# Side-chain changes in a minibinder against NtrX

The target was NtrX, an NtrC-family nitrogen regulation response regulator from Roseivirga pacifica.

Target sequence: MRDQNNLSARILIVDDNPLCIKILSRLCSKWGFETVTANNSQQALDALSTTSIDLVVSDIYIPGMDGLLLSKKIKEVNPSTPLILTSGFEAQEIESKNVAKRPFIQKPYTPSEMHELIVNQLHGKVRKSA

Starting binder: MTREEFMRRLNALLAKLPPDSRRKVIRAVASGADDPGLDDALNPDDPTVMAALFIFIQYQKEQQ

The predicted pose of the binder on its target:
Amino acid sequence: MRDQNNLSARILIVDDNPLCIKILSRLCSKWGFETVTANNSQQALDALSTTSIDLVVSDIYIPGMDGLLLSKKIKEVNPSTPLILTSGFEAQEIESKNVAKRPFIQKPYTPSEMHELIVNQLHGKVRKSA
Amino acid sequence: MTREEFMRRLNALLAKLPPDSRRKVIRAVASGADDPGLDDALNPDDPTVMAALFIFIQYQKEQQ
Repeated sequence: MRDQNNLSARILIVDDNPLCIKILSRLCSKWGFETVTANNSQQALDALSTTSIDLVVSDIYIPGMDGLLLSKKIKEVNPSTPLILTSGFEAQEIESKNVAKRPFIQKPYTPSEMHELIVNQLHGKVRKSA
Repeated sequence: MTREEFMRRLNALLAKLPPDSRRKVIRAVASGADDPGLDDALNPDDPTVMAALFIFIQYQKEQQ
């Protein structure tokens, strides 16, 4: 339940690499966010259906899954939930073609870069309908 | 990237870190995400630690 002046957000992290998950999860906790983790698309969709998620951060490349397809499915289920896509060093080709209209951050990111992007996406959600 | 390039880049980043931070990064890379030492390495947030961890992650993915 989050009915008090709850300023923390719950972030779903989707990445099949355990170290990538741990890095972002640790940073989010330090920044005051709650996290839910998933290492494949089924786990991510299960989390969205069973837990209140304010923002999704998902790797584009997950074995057996396309992060763009996951993004489409999330929009069908929770159209107002913002999503950030992440990728490794070679994301420039994908950025120019498939992710141009979505928030995106390339690995390696610095903590400041990721924090700013998360906060910006959450503020876009919060500032509506006051 | 080649193994030589990876080692050169990783060692350059590790050289910028205090010995304790360096040991924690090396241990986290060797043991994977479940090492409690990873939490210590990531506190405080350090861009050099992050760069080292991501270079290793990139190298590992390229070997598959």

All structures and binding outcomes here were computed, not measured.

## 1. Positions 9, 42 and 43

The first variant put alanine in place of the binder's Arg9, glutamate in place of Leu42 and methionine in place of Asn43. The starting design had no reliable placement on the target, so their original contacts were unknown. Predicted binding dropped. The variant could not be placed either, leaving the drop unexplained. The starting design remained the parent, the best design so far.

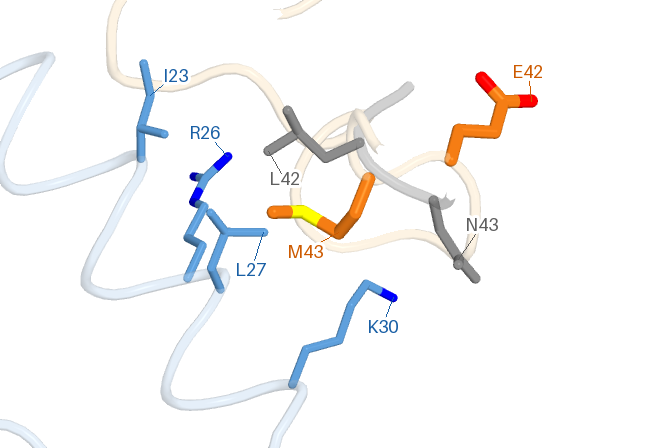
Glutamate in place of Leu42 and methionine in place of Asn43 near target Ile23, Arg26, Leu27 and Lys30, with the old binder overlaid on the new pose (old side chains gray, new orange, target residues blue). Each close-up shows one of several predicted models, with close polar atoms joined by dashes; the text goes by what most predictions agree on, which may be fewer bonds.

## 2. Position 47

Arginine went in place of Pro47 in binder helix 4, again with no known contacts beforehand. The model rated this a far better binder, and it became the parent. In a now well-defined complex, Arg47 formed a salt bridge with target Glu113, hydrogen-bonded to the backbone of Pro108 and lay against Thr110. Its long, positively charged side chain probably supplied an anchor that proline could not.

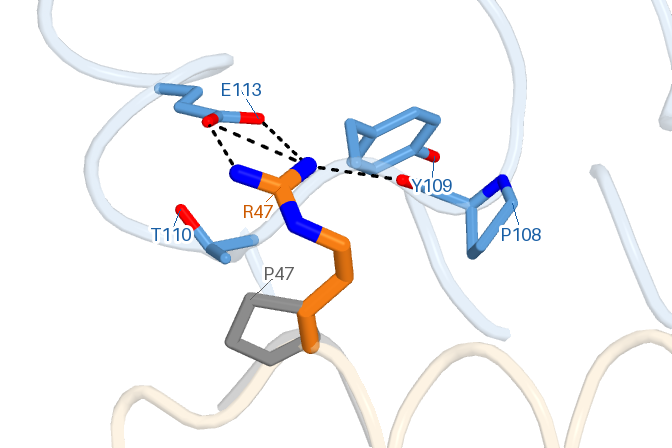
Arginine in place of Pro47 near target Pro108, Tyr109, Thr110 and Glu113, with the old binder overlaid on the new pose.

## 3. Positions 44 and 53

Tyrosine went in place of Pro44, a loop residue that grazed target Pro111, and methionine in place of Leu53, which grazed target Ile23 from helix 4. With these changes, predicted binding stayed about level, and the parent was kept. Neither new residue held a contact, and binder Leu38 and Leu42 lost their packing against target Lys22 and Ile23, respectively. Both changed positions appeared peripheral.

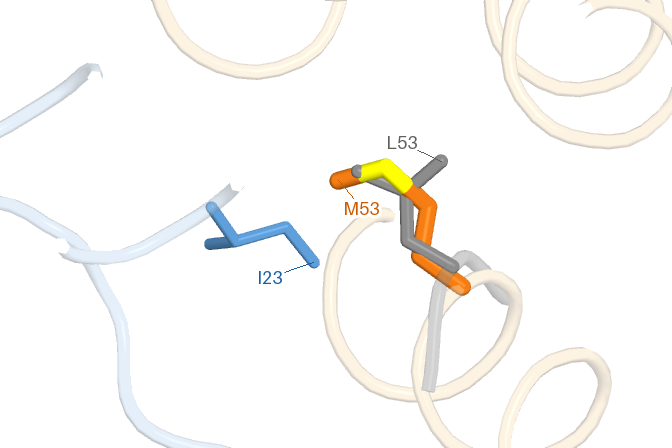
Methionine in place of Leu53 near target Ile23.

## 4. Positions 42, 45 and 55

This variant had aspartate in place of Leu42, tyrosine in place of Asp45 and methionine in place of Ile55. Leu42, in helix 3, had rested on target Ile23 and Leu27; Asp45, in the loop, had hydrogen-bonded to target Ser112; and Ile55, in helix 4, had pressed against target Phe89.

In the model, the variant greatly underperformed the parent. Asp42 only brushed Ser112, Tyr45 held no contact, Met55 scarcely reached Phe89, and binder Leu38 lost its packing on target Lys22. Putting a charge at a hydrophobic patch and removing the serine's partner were both plausible costs.

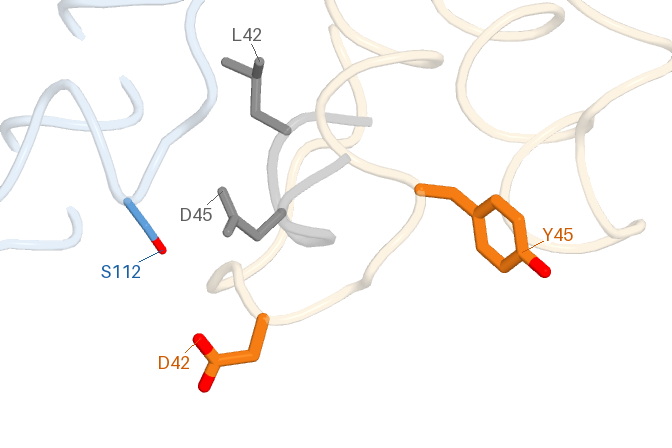
Aspartate in place of Leu42 and tyrosine in place of Asp45 near target Ser112, with the old binder overlaid on the new pose.

## 5. Positions 9, 42 and 46

Phenylalanine went in place of Arg9, valine in place of Leu42 and tyrosine in place of Asp46. Leu42 had packed against target Ile23 and Leu27, whereas Arg9, in helix 1, had only skimmed target Glu90, and the loop's Asp46 target Thr110 and Pro111. For predicted binding, the combination was highly detrimental. No reliable complex remained. Valine may have been too short for the hydrophobic patch, but its effect was not isolated.

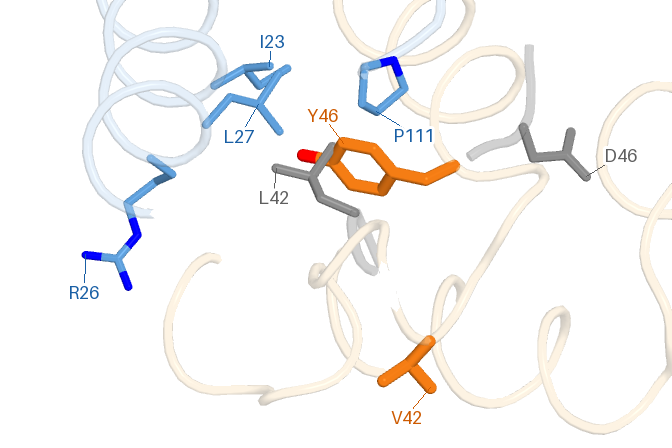
Valine in place of Leu42 and tyrosine in place of Asp46, overlaid on the parent's pose near target Ile23, Arg26, Leu27 and Pro111.

## 6. Position 46

Serine went in place of Asp46, which lightly touched target Thr110 and Pro111. Applied alone, this change was predicted to weaken binding. Ser46 kept those light contacts, but binder Asp45 lost its packing on target Ser112 and its hydrogen bond to that residue's backbone. New hydrogen bonds joined the backbone of binder Pro44 to Ser112, and binder Gln60 to target Asn17. Asp46 may therefore have helped indirectly, by shaping the loop.

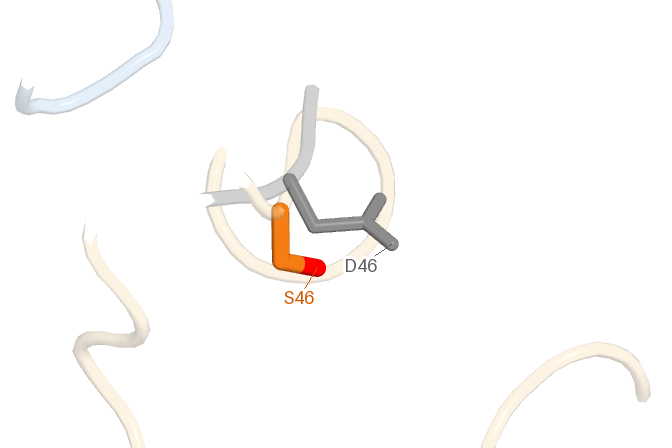
Serine in place of Asp46, with no target residue close enough to be drawn.

## 7. Positions 46 and 55

Isoleucine was tried in place of Asp46, at the fringe of target Thr110 and Pro111, with tyrosine in place of Ile55, which lay against target Phe89. Binding fell sharply, per the model. The variant had no dependable placement, so contacts could not explain the fall. A disturbed loop or crowding by the tyrosine ring might have contributed.

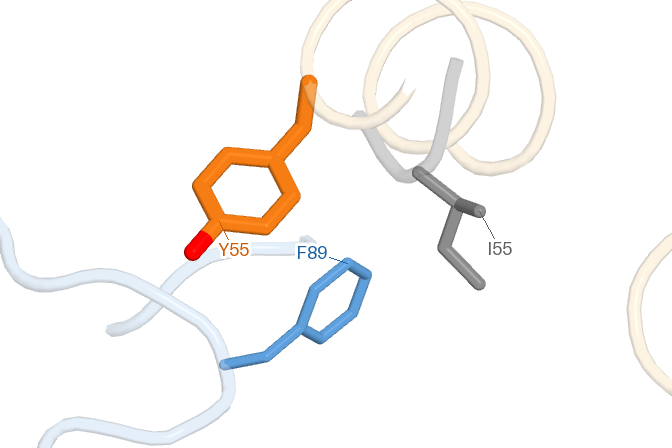
Tyrosine in place of Ile55, overlaid on the parent's pose near target Phe89.

## 8. Positions 43 and 47

Threonine went in place of Asn43, which hydrogen-bonded to target Lys30 from helix 3, and leucine in place of Arg47, which engaged target Pro108, Thr110 and Glu113. The result was expected to be a far worse binder, and its position on the target was uncertain. Leucine could offer neither arginine's charge nor its side-chain hydrogen bonds, though the threonine may also have mattered.

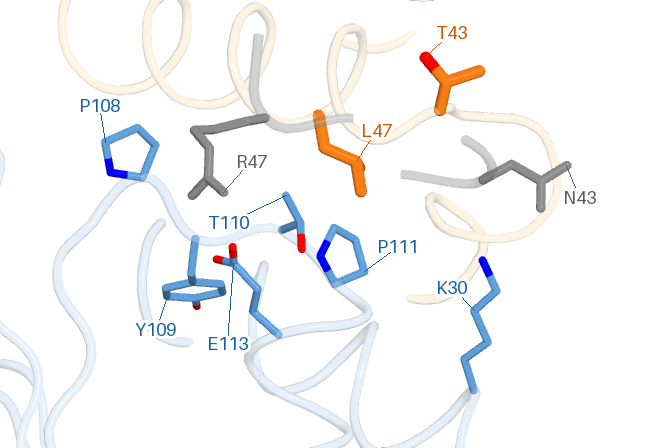
Leucine in place of Arg47 and threonine in place of Asn43, overlaid on the parent's pose near target Lys30, Pro108, Thr110 and Glu113.

## 9. Position 43

Serine went in place of Asn43, the hydrogen-bond partner of target Lys30. With this change alone, predicted binding went down steeply, and the model no longer settled on a complex. Polarity was apparently not enough: serine, being shorter, probably could not reach the lysine as the asparagine amide had.

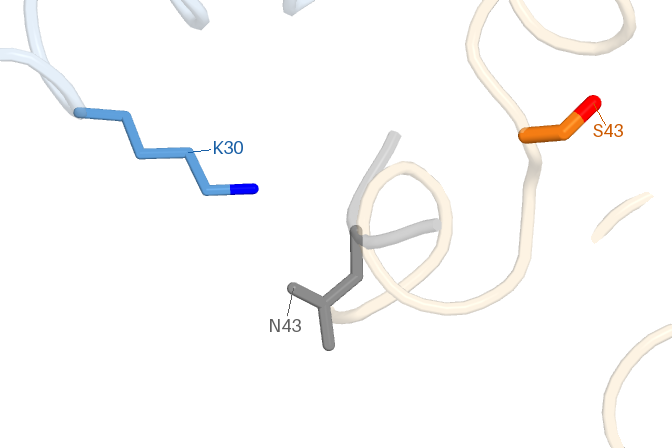
Serine in place of Asn43, overlaid on the parent's pose near target Lys30.

## 10. Positions 50, 55 and 60

Leucine went in place of each of Met50, Ile55 and Gln60 in helix 4. Met50 had packed against target Tyr109 and Pro111, Ile55 had rested on target Phe89, and Gln60 had grazed target Leu19. This binder outperformed the parent in the prediction and replaced it.

Leu50 and Leu60 kept their predecessors' contacts, while Leu55 had no consistent partner. The contacts did not explain the gain, although leucine's strong tendency to form helices may have helped.

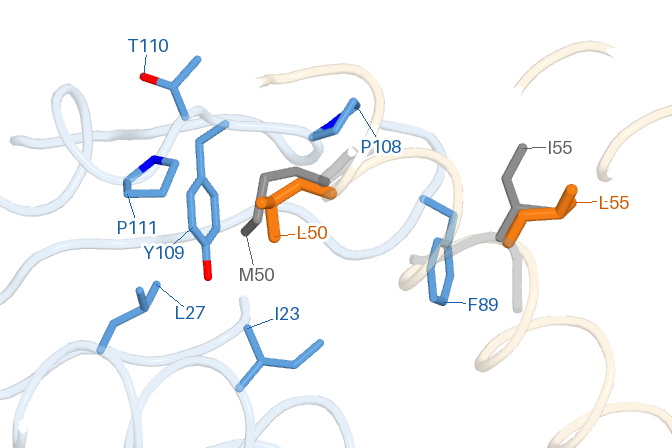
Leucine in place of Met50 and of Ile55, with target residues including Phe89, Tyr109 and Pro111.

## 11. Positions 50 and 57

Methionine returned in place of Leu50, which lay on target Tyr109 and Pro111, and alanine went in place of Ile57, which lay on target Leu19 and Cys20. For modelled binding, the pair was highly beneficial, and it was carried forward.

Met50 kept the same partners. Ala57 still packed against Leu19, and its backbone hydrogen-bonded to target Asn17. Binder Phe56 and Lys61 gained packing on Leu19 and Asn17, respectively, while binder Leu53 lost its packing on target Ile23. The small alanine may have let this end of helix 4 settle closer, though the two changes were not separated.

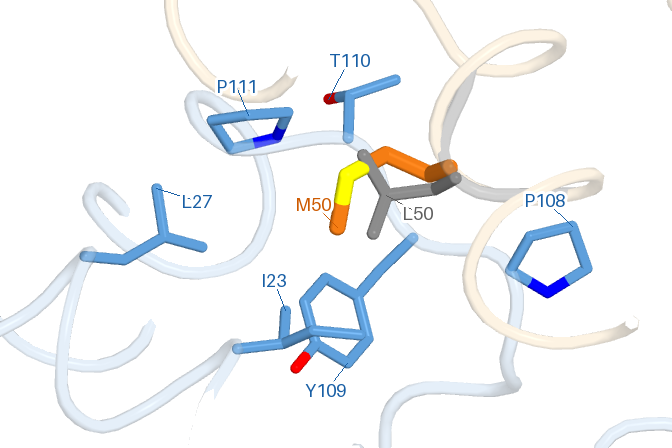
Methionine in place of Leu50, with target residues including Ile23, Leu27, Tyr109 and Pro111.

## 12. Position 47

Glycine went in place of Arg47, which contacted target Pro108 and Thr110 and paired with Glu113. This change was predicted to be detrimental. Gly47 only brushed Thr110, and new packing of binder Asp39 on target Arg26 and binder Lys61 on target Asp16 did not compensate. The lost salt bridge and hydrogen bond were the likely cause, consistent with the proline and leucine versions.

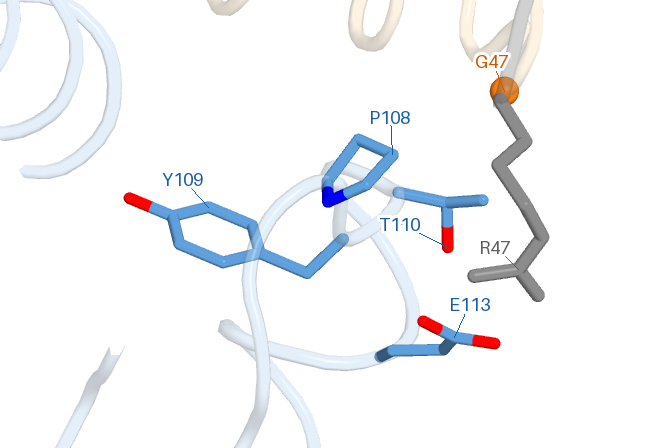
Glycine in place of Arg47 near target Pro108, Tyr109, Thr110 and Glu113.

## 13. Positions 39 and 44

Glutamine was tried in place of Asp39, which formed a salt bridge from helix 3 to target Arg26, with isoleucine in place of Pro44, which skimmed target Pro111. Predicted binding held roughly steady, and the parent stayed. Gln39 scarcely touched Arg26, binder Asp35 lost its packing on that arginine, and Ile44 still skimmed Pro111. The Asp39 salt bridge seemed dispensable, perhaps because Asp35 offered another negative charge nearby.

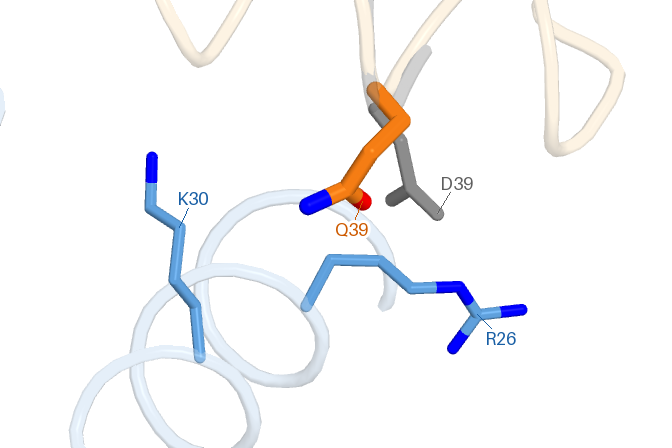
Glutamine in place of Asp39 near target Arg26 and Lys30.

## 14. Positions 44 and 58

Isoleucine again went in place of Pro44, beside target Pro111, now with phenylalanine in place of Gln58, which grazed target Asn17 and Phe89 from helix 4. The model judged the pair about neutral, and it was not kept. Ile44 remained marginal, Phe58 packed against Phe89, and binder Lys61 gained packing on target Asp16. Extra contact at this edge apparently added little.

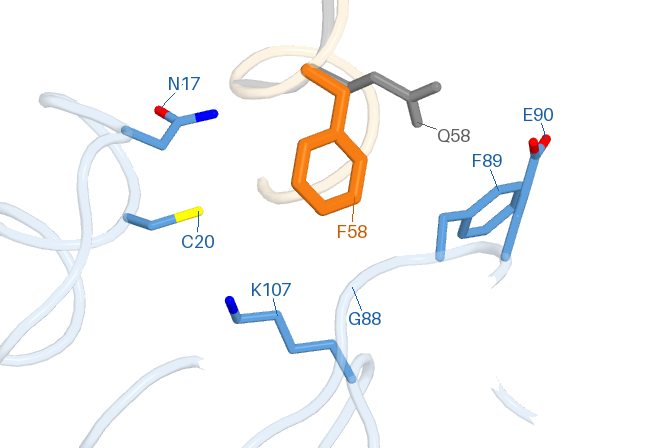
Phenylalanine in place of Gln58, with target residues including Asn17, Phe89 and Glu90.

## 15. Position 57

Valine went in place of Ala57, which rested on target Leu19 and hydrogen-bonded through its backbone to target Asn17. With this change, computed binding went far down. Val57 still met Leu19, but the hydrogen bond disappeared, as did the packing of binder Lys61 on Asn17. Valine, like the earlier isoleucine, branched right next to the backbone and probably hindered the helix's approach to Asn17.

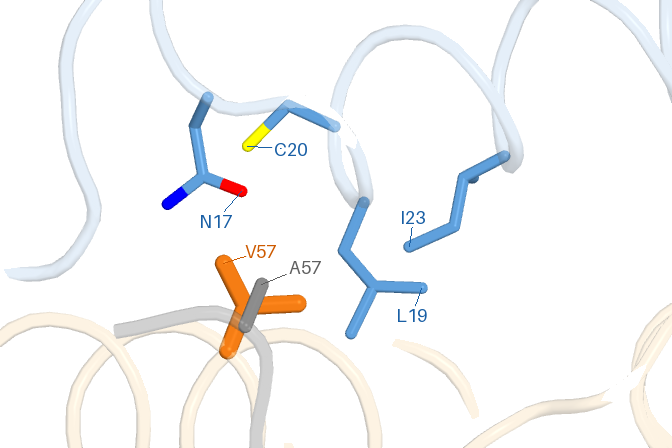
Valine in place of Ala57 near target Asn17, Leu19, Cys20 and Ile23.

## 16. Positions 43, 57 and 58

Glutamine went in place of Asn43, phenylalanine in place of Ala57 and serine in place of Gln58. Asn43 had bonded to target Lys30, Ala57 had engaged target Asn17 and Leu19, and Gln58 had grazed target Asn17 and Phe89. This binder underperformed the parent in the prediction.

Gln43 held no contact, and Ser58 only brushed Asn17. Phe57 kept the backbone hydrogen bond and spread over target Leu19, Cys20 and Ile23, so bulk alone did not break that bond. Binder Ala33 and Phe56 lost their packing on Leu19, while binder Asp39 and Met50 gained packing on target Arg26 and Ile23, respectively. Either the missing Lys30 bond or the rearrangement around Leu19 could have accounted for the decline.

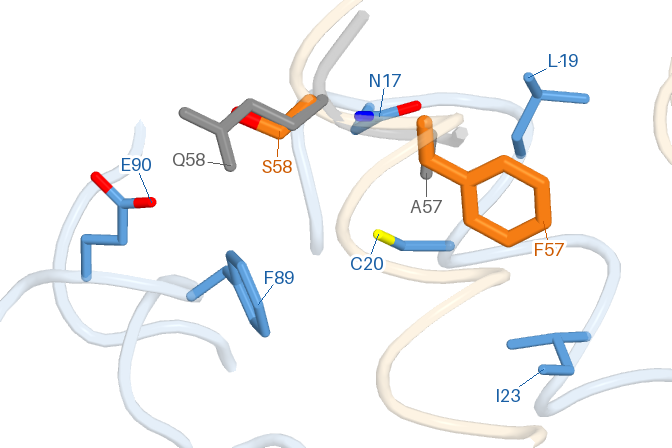
Phenylalanine in place of Ala57 and serine in place of Gln58, with target residues including Asn17, Leu19, Cys20, Ile23 and Phe89.

## The best design and what the target favored

Variant 11 was the best overall, with far better predicted binding than the start. It carried arginine in place of Pro47, leucine in place of Ile55, alanine in place of Ile57 and leucine in place of Gln60.

Final binder: MTREEFMRRLNALLAKLPPDSRRKVIRAVASGADDPGLDDALNPDDRTVMAALFLFAQYLKEQQ

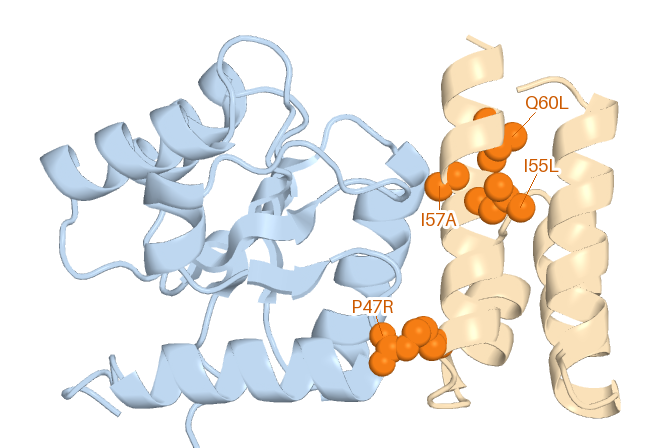
The whole final complex, with the target pale blue, the binder pale orange and side chains that differ from the start as orange spheres.

The predictions favored a hydrophobic center on binder helices 3 and 4. Leu42 covered target Ile23 and Leu27, Met50 met target Tyr109 and Pro111, and Leu55 reached target Phe89 in this final complex. Phe54 spanned target Cys20, Ile23 and Lys107 through Tyr109, although it was never varied.

Around that center they favored well-fitted polar contacts: arginine at binder position 47 for target Glu113 and the Pro108 backbone, asparagine at 43 for target Lys30, and a small alanine at 57, whose backbone met target Asn17. Single changes supported each of these, as well as aspartate at 46 in the loop. Evidence was weaker for Asp45 at target Ser112, which was changed only alongside other residues. The salt bridges from Asp35 to target Lys22 and Arg26, and from Lys61 to target Asp16, went untested.

The predictions disfavored removing the binder's Arg47, shortening Asn43, replacing Asp46 or branching close to the backbone at 57. Every combination that replaced Leu42 also fared worse. The changes tried at 39, 44 and 53, and phenylalanine at 58, were tolerated but brought no predicted gain.